Nanobody substitutions against a Mesorhizobium copper resistance protein

The surface this nanobody covered was mostly loop, crowded with glutamates and interrupted by a short run of uncharged residues. It belonged to a copper resistance protein from Mesorhizobium tamadayense, and the sequence used may be just one domain. Every structure and binding outcome below was estimated by computation, and none was measured.

Target: MRVDLSTEQVKAGDVTFNVTNTSRTLAHEFVVVRSDKPIGALHYNEHEKEVEESALEVVNEIEDIEPGKSGTLTVKLEPGSYILLCNKAGHFKLGMVNHIAVTN

Starting nanobody: QVQLQESGGGLVQAGGSLRLSCAASGITFSDYFNAWYRQTPGKQRERIAIILKAGRKKYVDSVKGRFTISRDDAKNTMYLQMNSLIPEDTAVYYCNLLLTRYGLKDEFWGRGTQVTVSS

Structure prediction before any mutation:
């Protein structure tokens, strides 16, 4: 399980994410977080099996992308480091997380 | 000046219901994570319900199915509907607003309201 990106960086401004769920059975979500922390440093709720979103700078998200469907998210991003993750139970620990850089 | 004010607490018999309100001035609830906490003497404050930024609601297991968090953006007020109350729900209840932006944490707490559930 992973988040695959077409690029490792984008320019600051209005960024549109076109997100396709290629799973045949699992719904996913797409959460945009402003953070330069390592993946392992994010606060993880072991009981709920998810990252604690209230401890993060959450920019925006697509809450549900059904199996085989796509979602679109346009957000204004300042320059910096960002983490893109799925917070469905267990998915973050199974590798549904990646980084993207936002540059001038 | 930001001020949060809880109301709706009190004494209720087991099996009863209460609705807590948290009204705010100087701040807009929809800009923040919105949560209810409770605290019993000698224990740490526990988050029991939260509205996440996209609107998803989460609850601790001890209140799932009995408590409902909600928000009325037109009234700038957050609520906690508490049904099927049990003596273990006796606590001071606090409303909480939290936002992190540009690495800065912006957090506000109400003064708390007492809920007492008698058997």
């Amino acid at each position: 399980m992973r988040v695959d990106l077409s690029t490792e960086q984008v320019k600051a401004g209005d960024v549109t994410f076109n997100v396709t769920n290629t799973s045949r059975t699992l719904a996913h979500e797409f959460v945009v977080v402003r953070s330069d922390k390592p993946i392992g440093a994010l606060h993880y709720n072991e009981h709920e099996k998810e990252v604690e979103e209230s401890a993060l700078e959450v920019v925006n998200e697509i809450e549900d992308i059904e199996p085989g469907k796509s979602g679109t998210l346009t957000v204004k991003l300042e320059p910096g480091s960002y983490i893109l993750l799925c917070n469905k139970a267990g998915h973050f620990k199974l590798g549904m997380v990646n980084h993207i850089a936002v540059t001038n | 000046q930001v001020q949060l004010q809880e109301s709706g607490g009190g004494l209720v018999q087991a099996g009863g219901s209460l609705r807590l309100s948290c009204a705010a001035s100087g701040i807009t609830f929809s800009d923040y994570f919105n949560a209810w906490y409770r605290q019993t003497p000698g224990k740490q404050r526990e988050r029991i319900a939260i509205i996440l930024k996209a609107g998803r609601k989460k609850y601790v297991d001890s209140v799932k199915g009995r408590f409902t968090i909600s928000r009325d953006d037109a009234k700038n007020t957050m609520y906690l509907q508490m049904n099927s109350l049990i003596p273990e729900d006796t606590a001071v209840y606090y409303c909480n607003l939290l936002l992190t932006r540009y690495g800065l944490k912006d957090e506000f707490w109400g003064r708390g309201t007492q809920v007492t559930v008698s058997s």

Numbering is sequential along each chain and follows no antibody scheme. Each mutant was made from, and compared with, the incumbent, meaning the best design up to that point. Substitutions always refer to the binder.

1. The first mutant combined F33D, K58Y and R101W. Phe33 in CDR1 had rested against target Glu53, Ser54 and Val58, Lys58 in CDR2 had formed salt bridges with target Glu48 and Glu50, and Arg101 in CDR3 had grazed target Glu57. The set was predicted to disfavor binding, and it yielded no reliable pose. Adding a carboxylate and removing positive charges probably suited this acidic surface poorly, though no single substitution could be blamed.

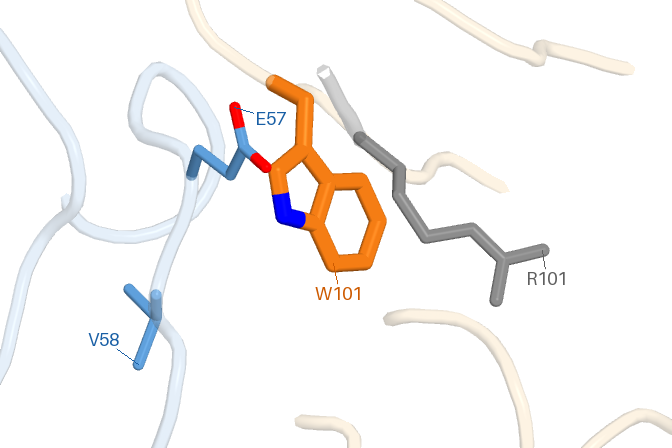
R101W near target Glu57 and Val58, overlaid on the earlier pose, with the old side chain gray, the new one orange and target residues blue. These views use one predicted model apiece and draw its polar contacts as dashes; the text goes by what most predictions agree on, which may be fewer bonds.

2. Next the binder received F33W, A54E and G103L. Phe33 had the contacts just described, Ala54 in CDR2 lay against target Glu61, and the backbone of Gly103 in CDR3 hydrogen-bonded to target Glu57. What followed was a predicted impairment, with no dependable placement on the target. A glutamate facing Glu61 could have been repelled, and either of the other larger side chains could have caused crowding.

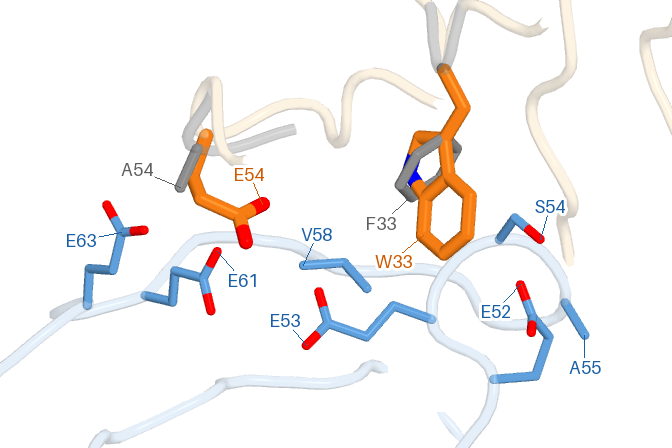
F33W and A54E overlaid on the earlier pose, with target Glu53, Ser54, Val58 and Glu61.

3. L52G, K53P and L98V came together. In CDR2, Leu52 had brushed target Glu53 and Lys53 had brushed target Val58, while Leu98 in CDR3 sat against target Ser54. The computed outcome for engagement was a loss. The complex could not be modelled with confidence, so contacts offered no explanation, although adjacent glycine and proline might have altered the shape of CDR2.

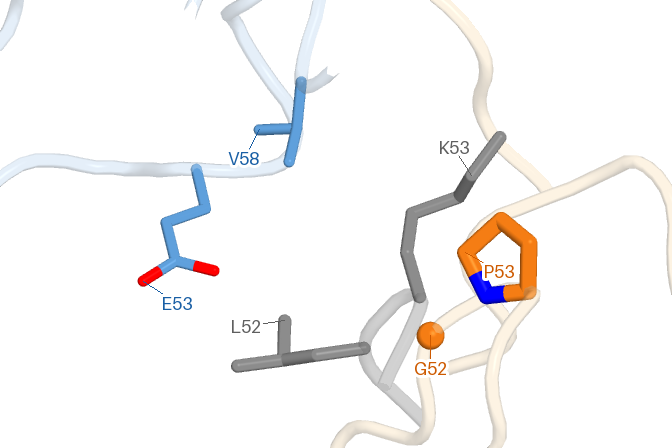
K53P and L52G beside target Glu53 and Val58.

4. K53F alone replaced the lysine that had only skimmed target Val58. The modelled interaction kept about the strength of the incumbent's, and the substitution was not retained. Phe53 made only glancing contact with target Val59 and Glu61, suggesting that this side chain contributed little whether charged or aromatic.

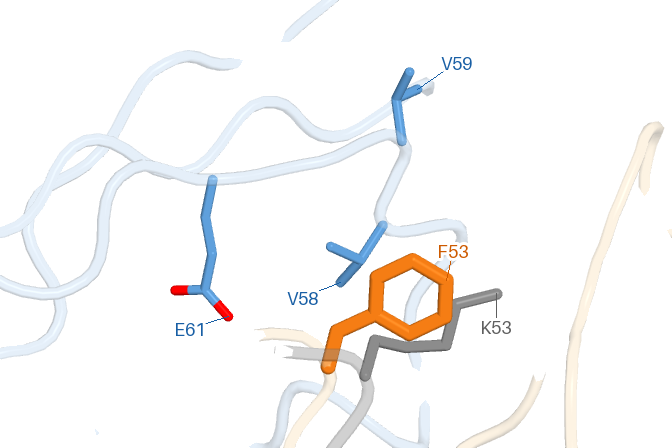
K53F with target Val58, Val59 and Glu61.

5. This mutant carried L52P, R56S and T100S. Leu52 had been marginal, but Arg56 in CDR2 had made salt bridges with target Glu29, Glu50 and Glu53, and Thr100 in CDR3 had leaned on target Glu57. The prediction marked it as probably a worse binder. No trustworthy pose emerged. Losing the arginine's charge was a plausible cause, but it could not be separated from the other changes.

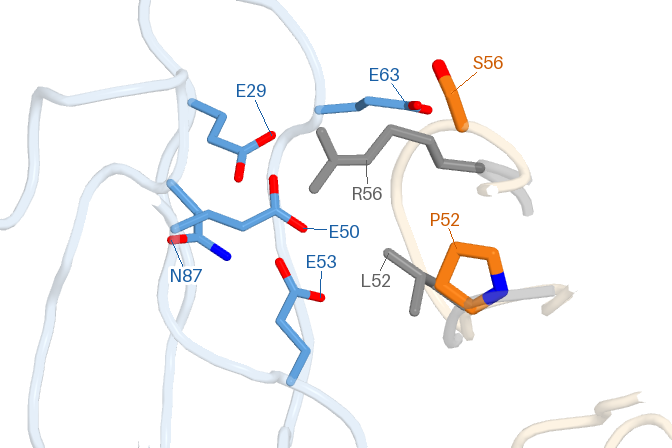
R56S and L52P overlaid on the earlier pose, near target Glu29, Glu50, Glu53 and Glu63.

6. T100I changed only the threonine lying against target Glu57. It was predicted to favor binding and became the incumbent. Ile100 kept that contact and extended it across target Ala55 and Leu56, while binder Leu52 settled against target Glu53. Isoleucine is branched like threonine but larger and nonpolar, which probably let it cover this uncharged part of the loop more fully.

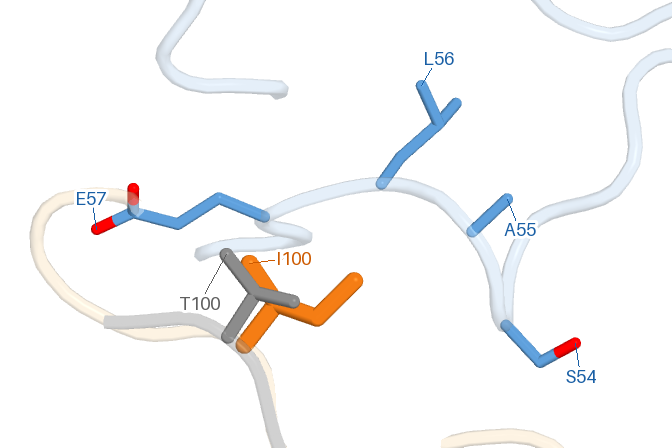
T100I beside target Ser54, Ala55, Leu56 and Glu57.

7. The new incumbent was changed by G55Q, K58R and G103V. Gly55 in CDR2 had scarcely reached target Glu63, Lys58 had paired with target Glu48 and Glu50, and Gly103 had bonded through its backbone to target Glu57. A large predicted impairment followed, and the binder found no convincing pose. Since K58R preserved charge, I would suspect the loss of the glycines, which allow backbone shapes that other residues resist, but the arginine was not cleared.

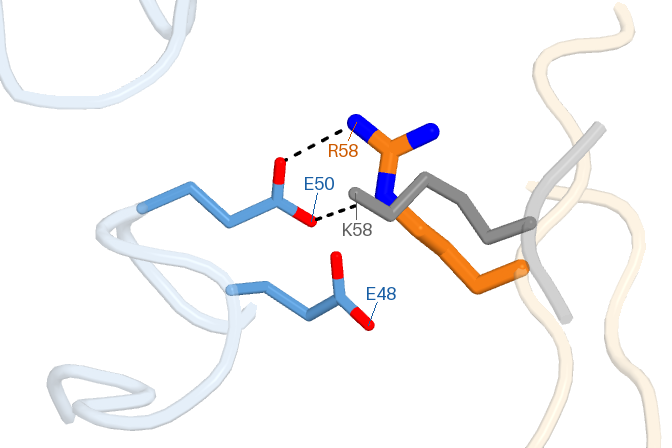
K58R with target Glu48 and Glu50.

8. R56D reversed the charge of a residue that had bridged to target Glu29, Glu50 and Glu53 and lain against Glu63. For engagement of the target, the computed result was a loss. No reliable complex remained. An aspartate amid those carboxylates would be expected to turn attraction into repulsion.

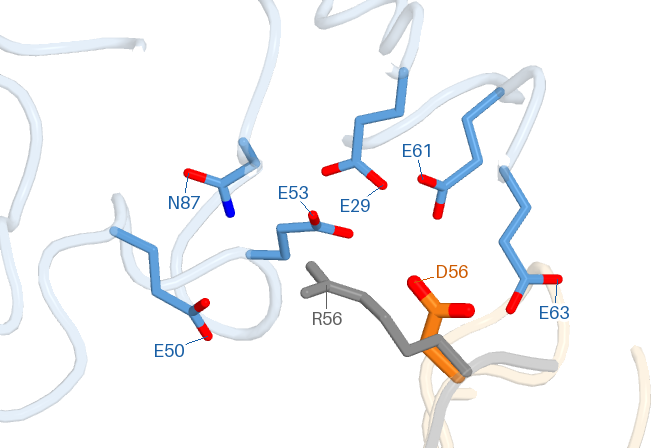
R56D among target Glu29, Glu50, Glu53 and Glu63.

9. F33R replaced the ring that had rested on target Glu53, Ser54 and Val58. The predicted interaction lost a great deal of strength against the incumbent, and its pose was uncertain. Positive charge was therefore not useful everywhere on this acidic face. The site probably suited a compact nonpolar ring better than a long, charged chain.

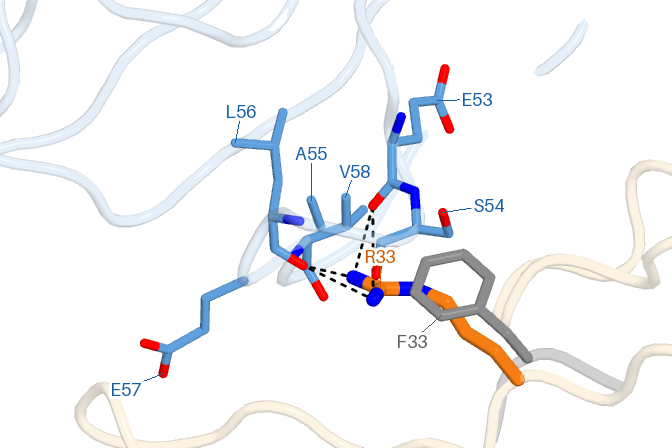
F33R against the target stretch from Glu53 to Val58.

10. G103K put a side chain on the glycine whose backbone had hydrogen-bonded to target Glu57. It was modelled as probably a worse binder. Lys103 held no consistent contact with the target, so the backbone bond was lost with no salt bridge in return. The loop may have needed glycine's freedom here, which also fitted the mutants containing leucine or valine at this position.

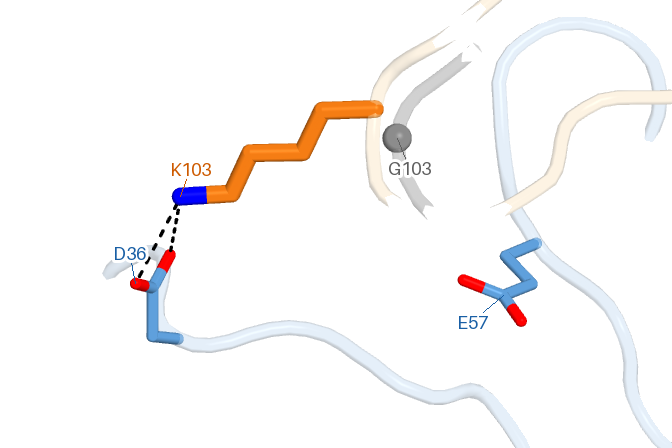
G103K near target Asp36 and Glu57.

11. K58A trimmed the lysine that had paired with target Glu48 and Glu50. The substitution was predicted to disfavor binding. Ala58 had no lasting contact with the target, presumably because a methyl group could neither reach those glutamates nor offset their charge.

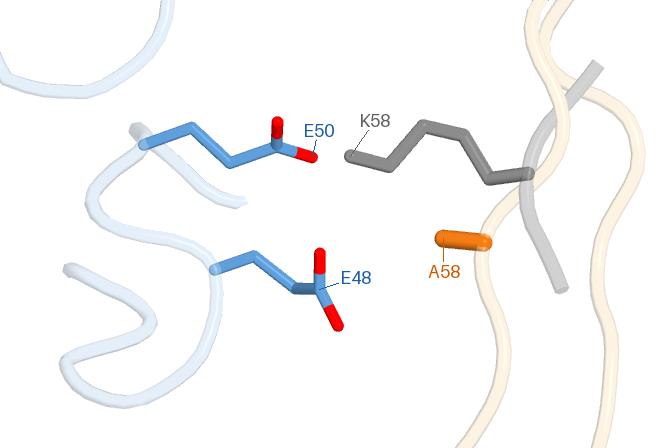
K58A facing target Glu48 and Glu50.

12. L98V, previously part of mutant 3, was now made alone, shortening the side chain that sat against target Ser54. What followed was a predicted enhancement, and this became the incumbent. Val98 only grazed Ser54, and binder Leu52 eased away from target Glu53, so the contacts did not explain the gain. Still, a substitution from a losing combination had helped when made singly in a later background.

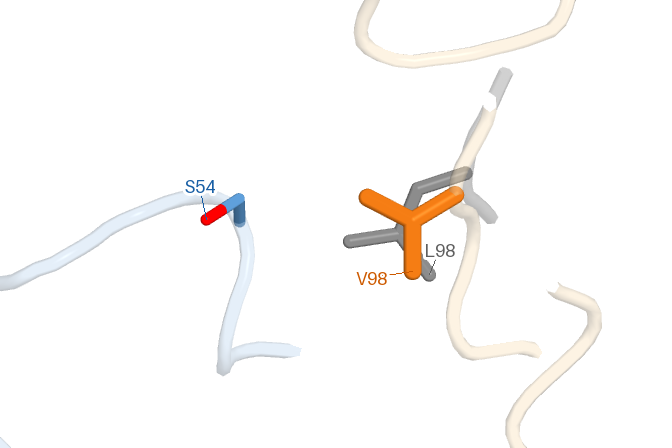
L98V beside target Ser54.

13. F33I, R56V and Y102F were combined. Phe33 had covered target Glu53, Ser54 and Val58, Arg56 had bridged to target Glu29, Glu50 and Glu53, and Tyr102 in CDR3 had made a backbone hydrogen bond to target Glu57. The computed outcome was a large loss, with no credible pose. Phenylalanine could in principle keep a backbone bond, so losing the ring at 33 and the charge at 56 seemed the likelier causes.

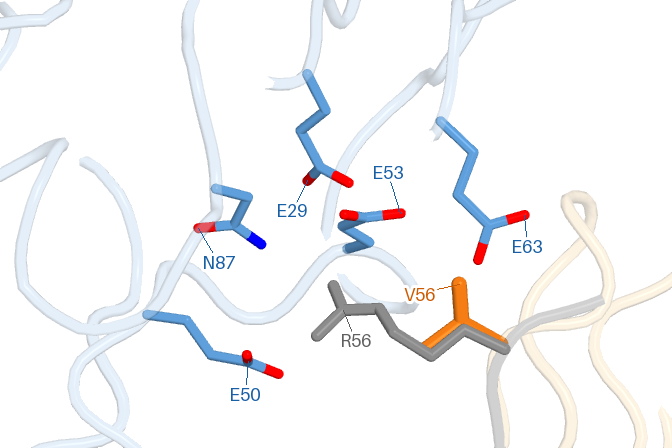
R56V overlaid on the earlier pose, near target Glu29, Glu50, Glu53 and Glu63.

14. This mutant brought L52K, L99R and R101I. Leu52 had lightly touched target Glu53, Leu99 in CDR3 had made no regular contact, and Arg101 had skimmed target Glu57. Its predicted interaction gained strength over the incumbent's, and all three substitutions were carried forward. Lys52 formed salt bridges with target Glu50 and Glu53, while Arg99 stayed off the target and Ile101 remained marginal. Binder Lys53 also gained a hydrogen bond to the backbone of target Val58, and framework Asp61 no longer sat close to the like charge of target Glu48. The new lysine among glutamates was the most visible explanation, though it was never tested alone.

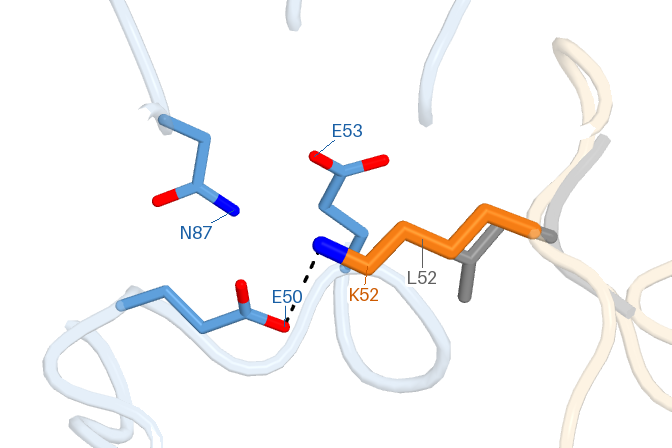
L52K with target Glu50, Glu53 and Asn87.

15. K53P, A54T and L104E came next. Lys53 had hydrogen-bonded to the backbone of target Val58, Ala54 had lain against target Glu61 and Glu63 with a backbone bond to Glu61, and Leu104 in CDR3 had no persistent contact. The mutant was computed to be probably a better binder and became the incumbent. Thr54 stayed against both glutamates and hydrogen-bonded to Glu63, while neither Pro53 nor Glu104 engaged the target steadily. Binder Lys52 traded Glu50 for Glu61 and Glu63, and Arg56 gained a salt bridge to Glu63. Binder Phe33 lost target Val58, and Lys58 lost target Glu48. The threonine hydroxyl and a repositioned CDR2 may both have helped, but the credit belonged to the set.

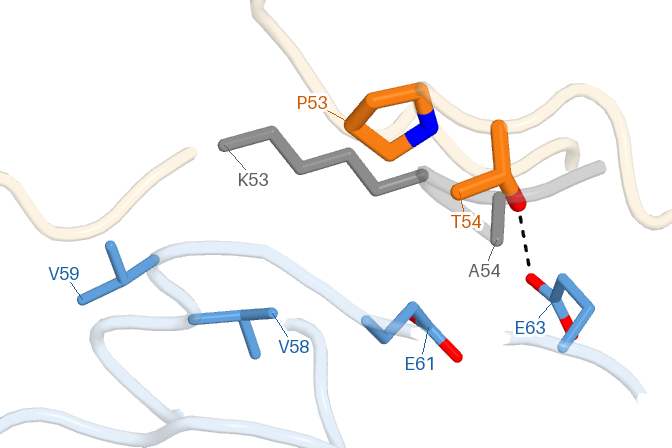
A54T and K53P near target Val58, Val59, Glu61 and Glu63.

16. R56K exchanged one positive residue for another. By now Arg56 lay against target Glu63 and bridged to Glu63 and Asp64, with the like charge of target Lys88 nearby. The predicted influence on binding was neutral, so arginine stayed. Lys56 remained against Glu63 and near Lys88 but lacked the salt bridges. Together with the aspartate, serine and valine results, this suggested that positive charge mattered more here than a particular pairing.

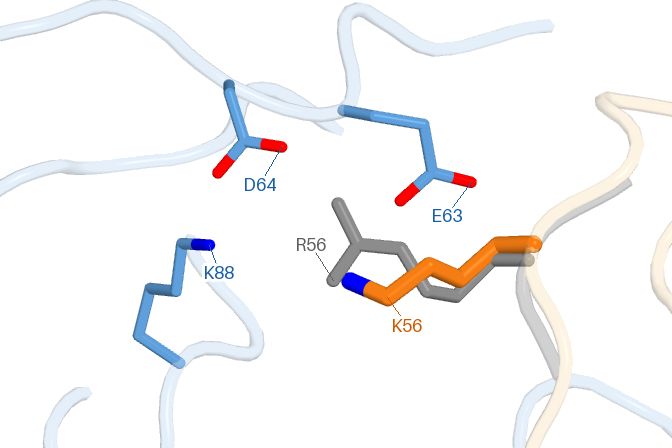
R56K with target Glu63, Asp64 and Lys88.

The best design overall was mutant 15, which carried L52K, K53P, A54T, L98V, L99R, T100I, R101I and L104E. It had a confidently modelled interface and was predicted to bind far better than the starting nanobody.

Final sequence: QVQLQESGGGLVQAGGSLRLSCAASGITFSDYFNAWYRQTPGKQRERIAIIKPTGRKKYVDSVKGRFTISRDDAKNTMYLQMNSLIPEDTAVYYCNLVRIIYGEKDEFWGRGTQVTVSS

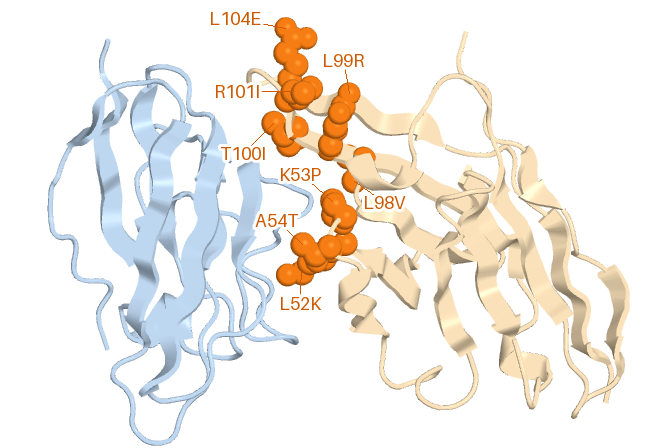
The whole final complex, with the target pale blue, the binder pale orange and the side chains that differ from the start shown as orange spheres.

The predictions favored a positively charged CDR2 facing the target's carboxylates. That meant Lys52 among Glu29, Glu53, Glu61 and Glu63, arginine or lysine at 56 beside Glu63, and Lys58 paired with Glu50. Thr54 offered Glu63 a hydrogen bond, though it and Lys52 were supported only within combinations. Framework Arg47 bound target Glu52 and Ser54 in both the starting and final models but was never varied.

Along the target loop from Glu53 to Glu57, the predictions favored nonpolar side chains on the binder: Phe33 against Glu53 and Ser54, Ile100 across Ala55, Leu56 and Glu57, and valine over leucine at 98. The backbones of Tyr102 and Gly103 held Glu57. The models argued against an acid at 56, a shortened side chain at 58, arginine at 33 and replacing Gly103. Charge appeared to help where it could reach the acidic clusters, provided the nonpolar contacts and CDR3 backbone bonds were preserved.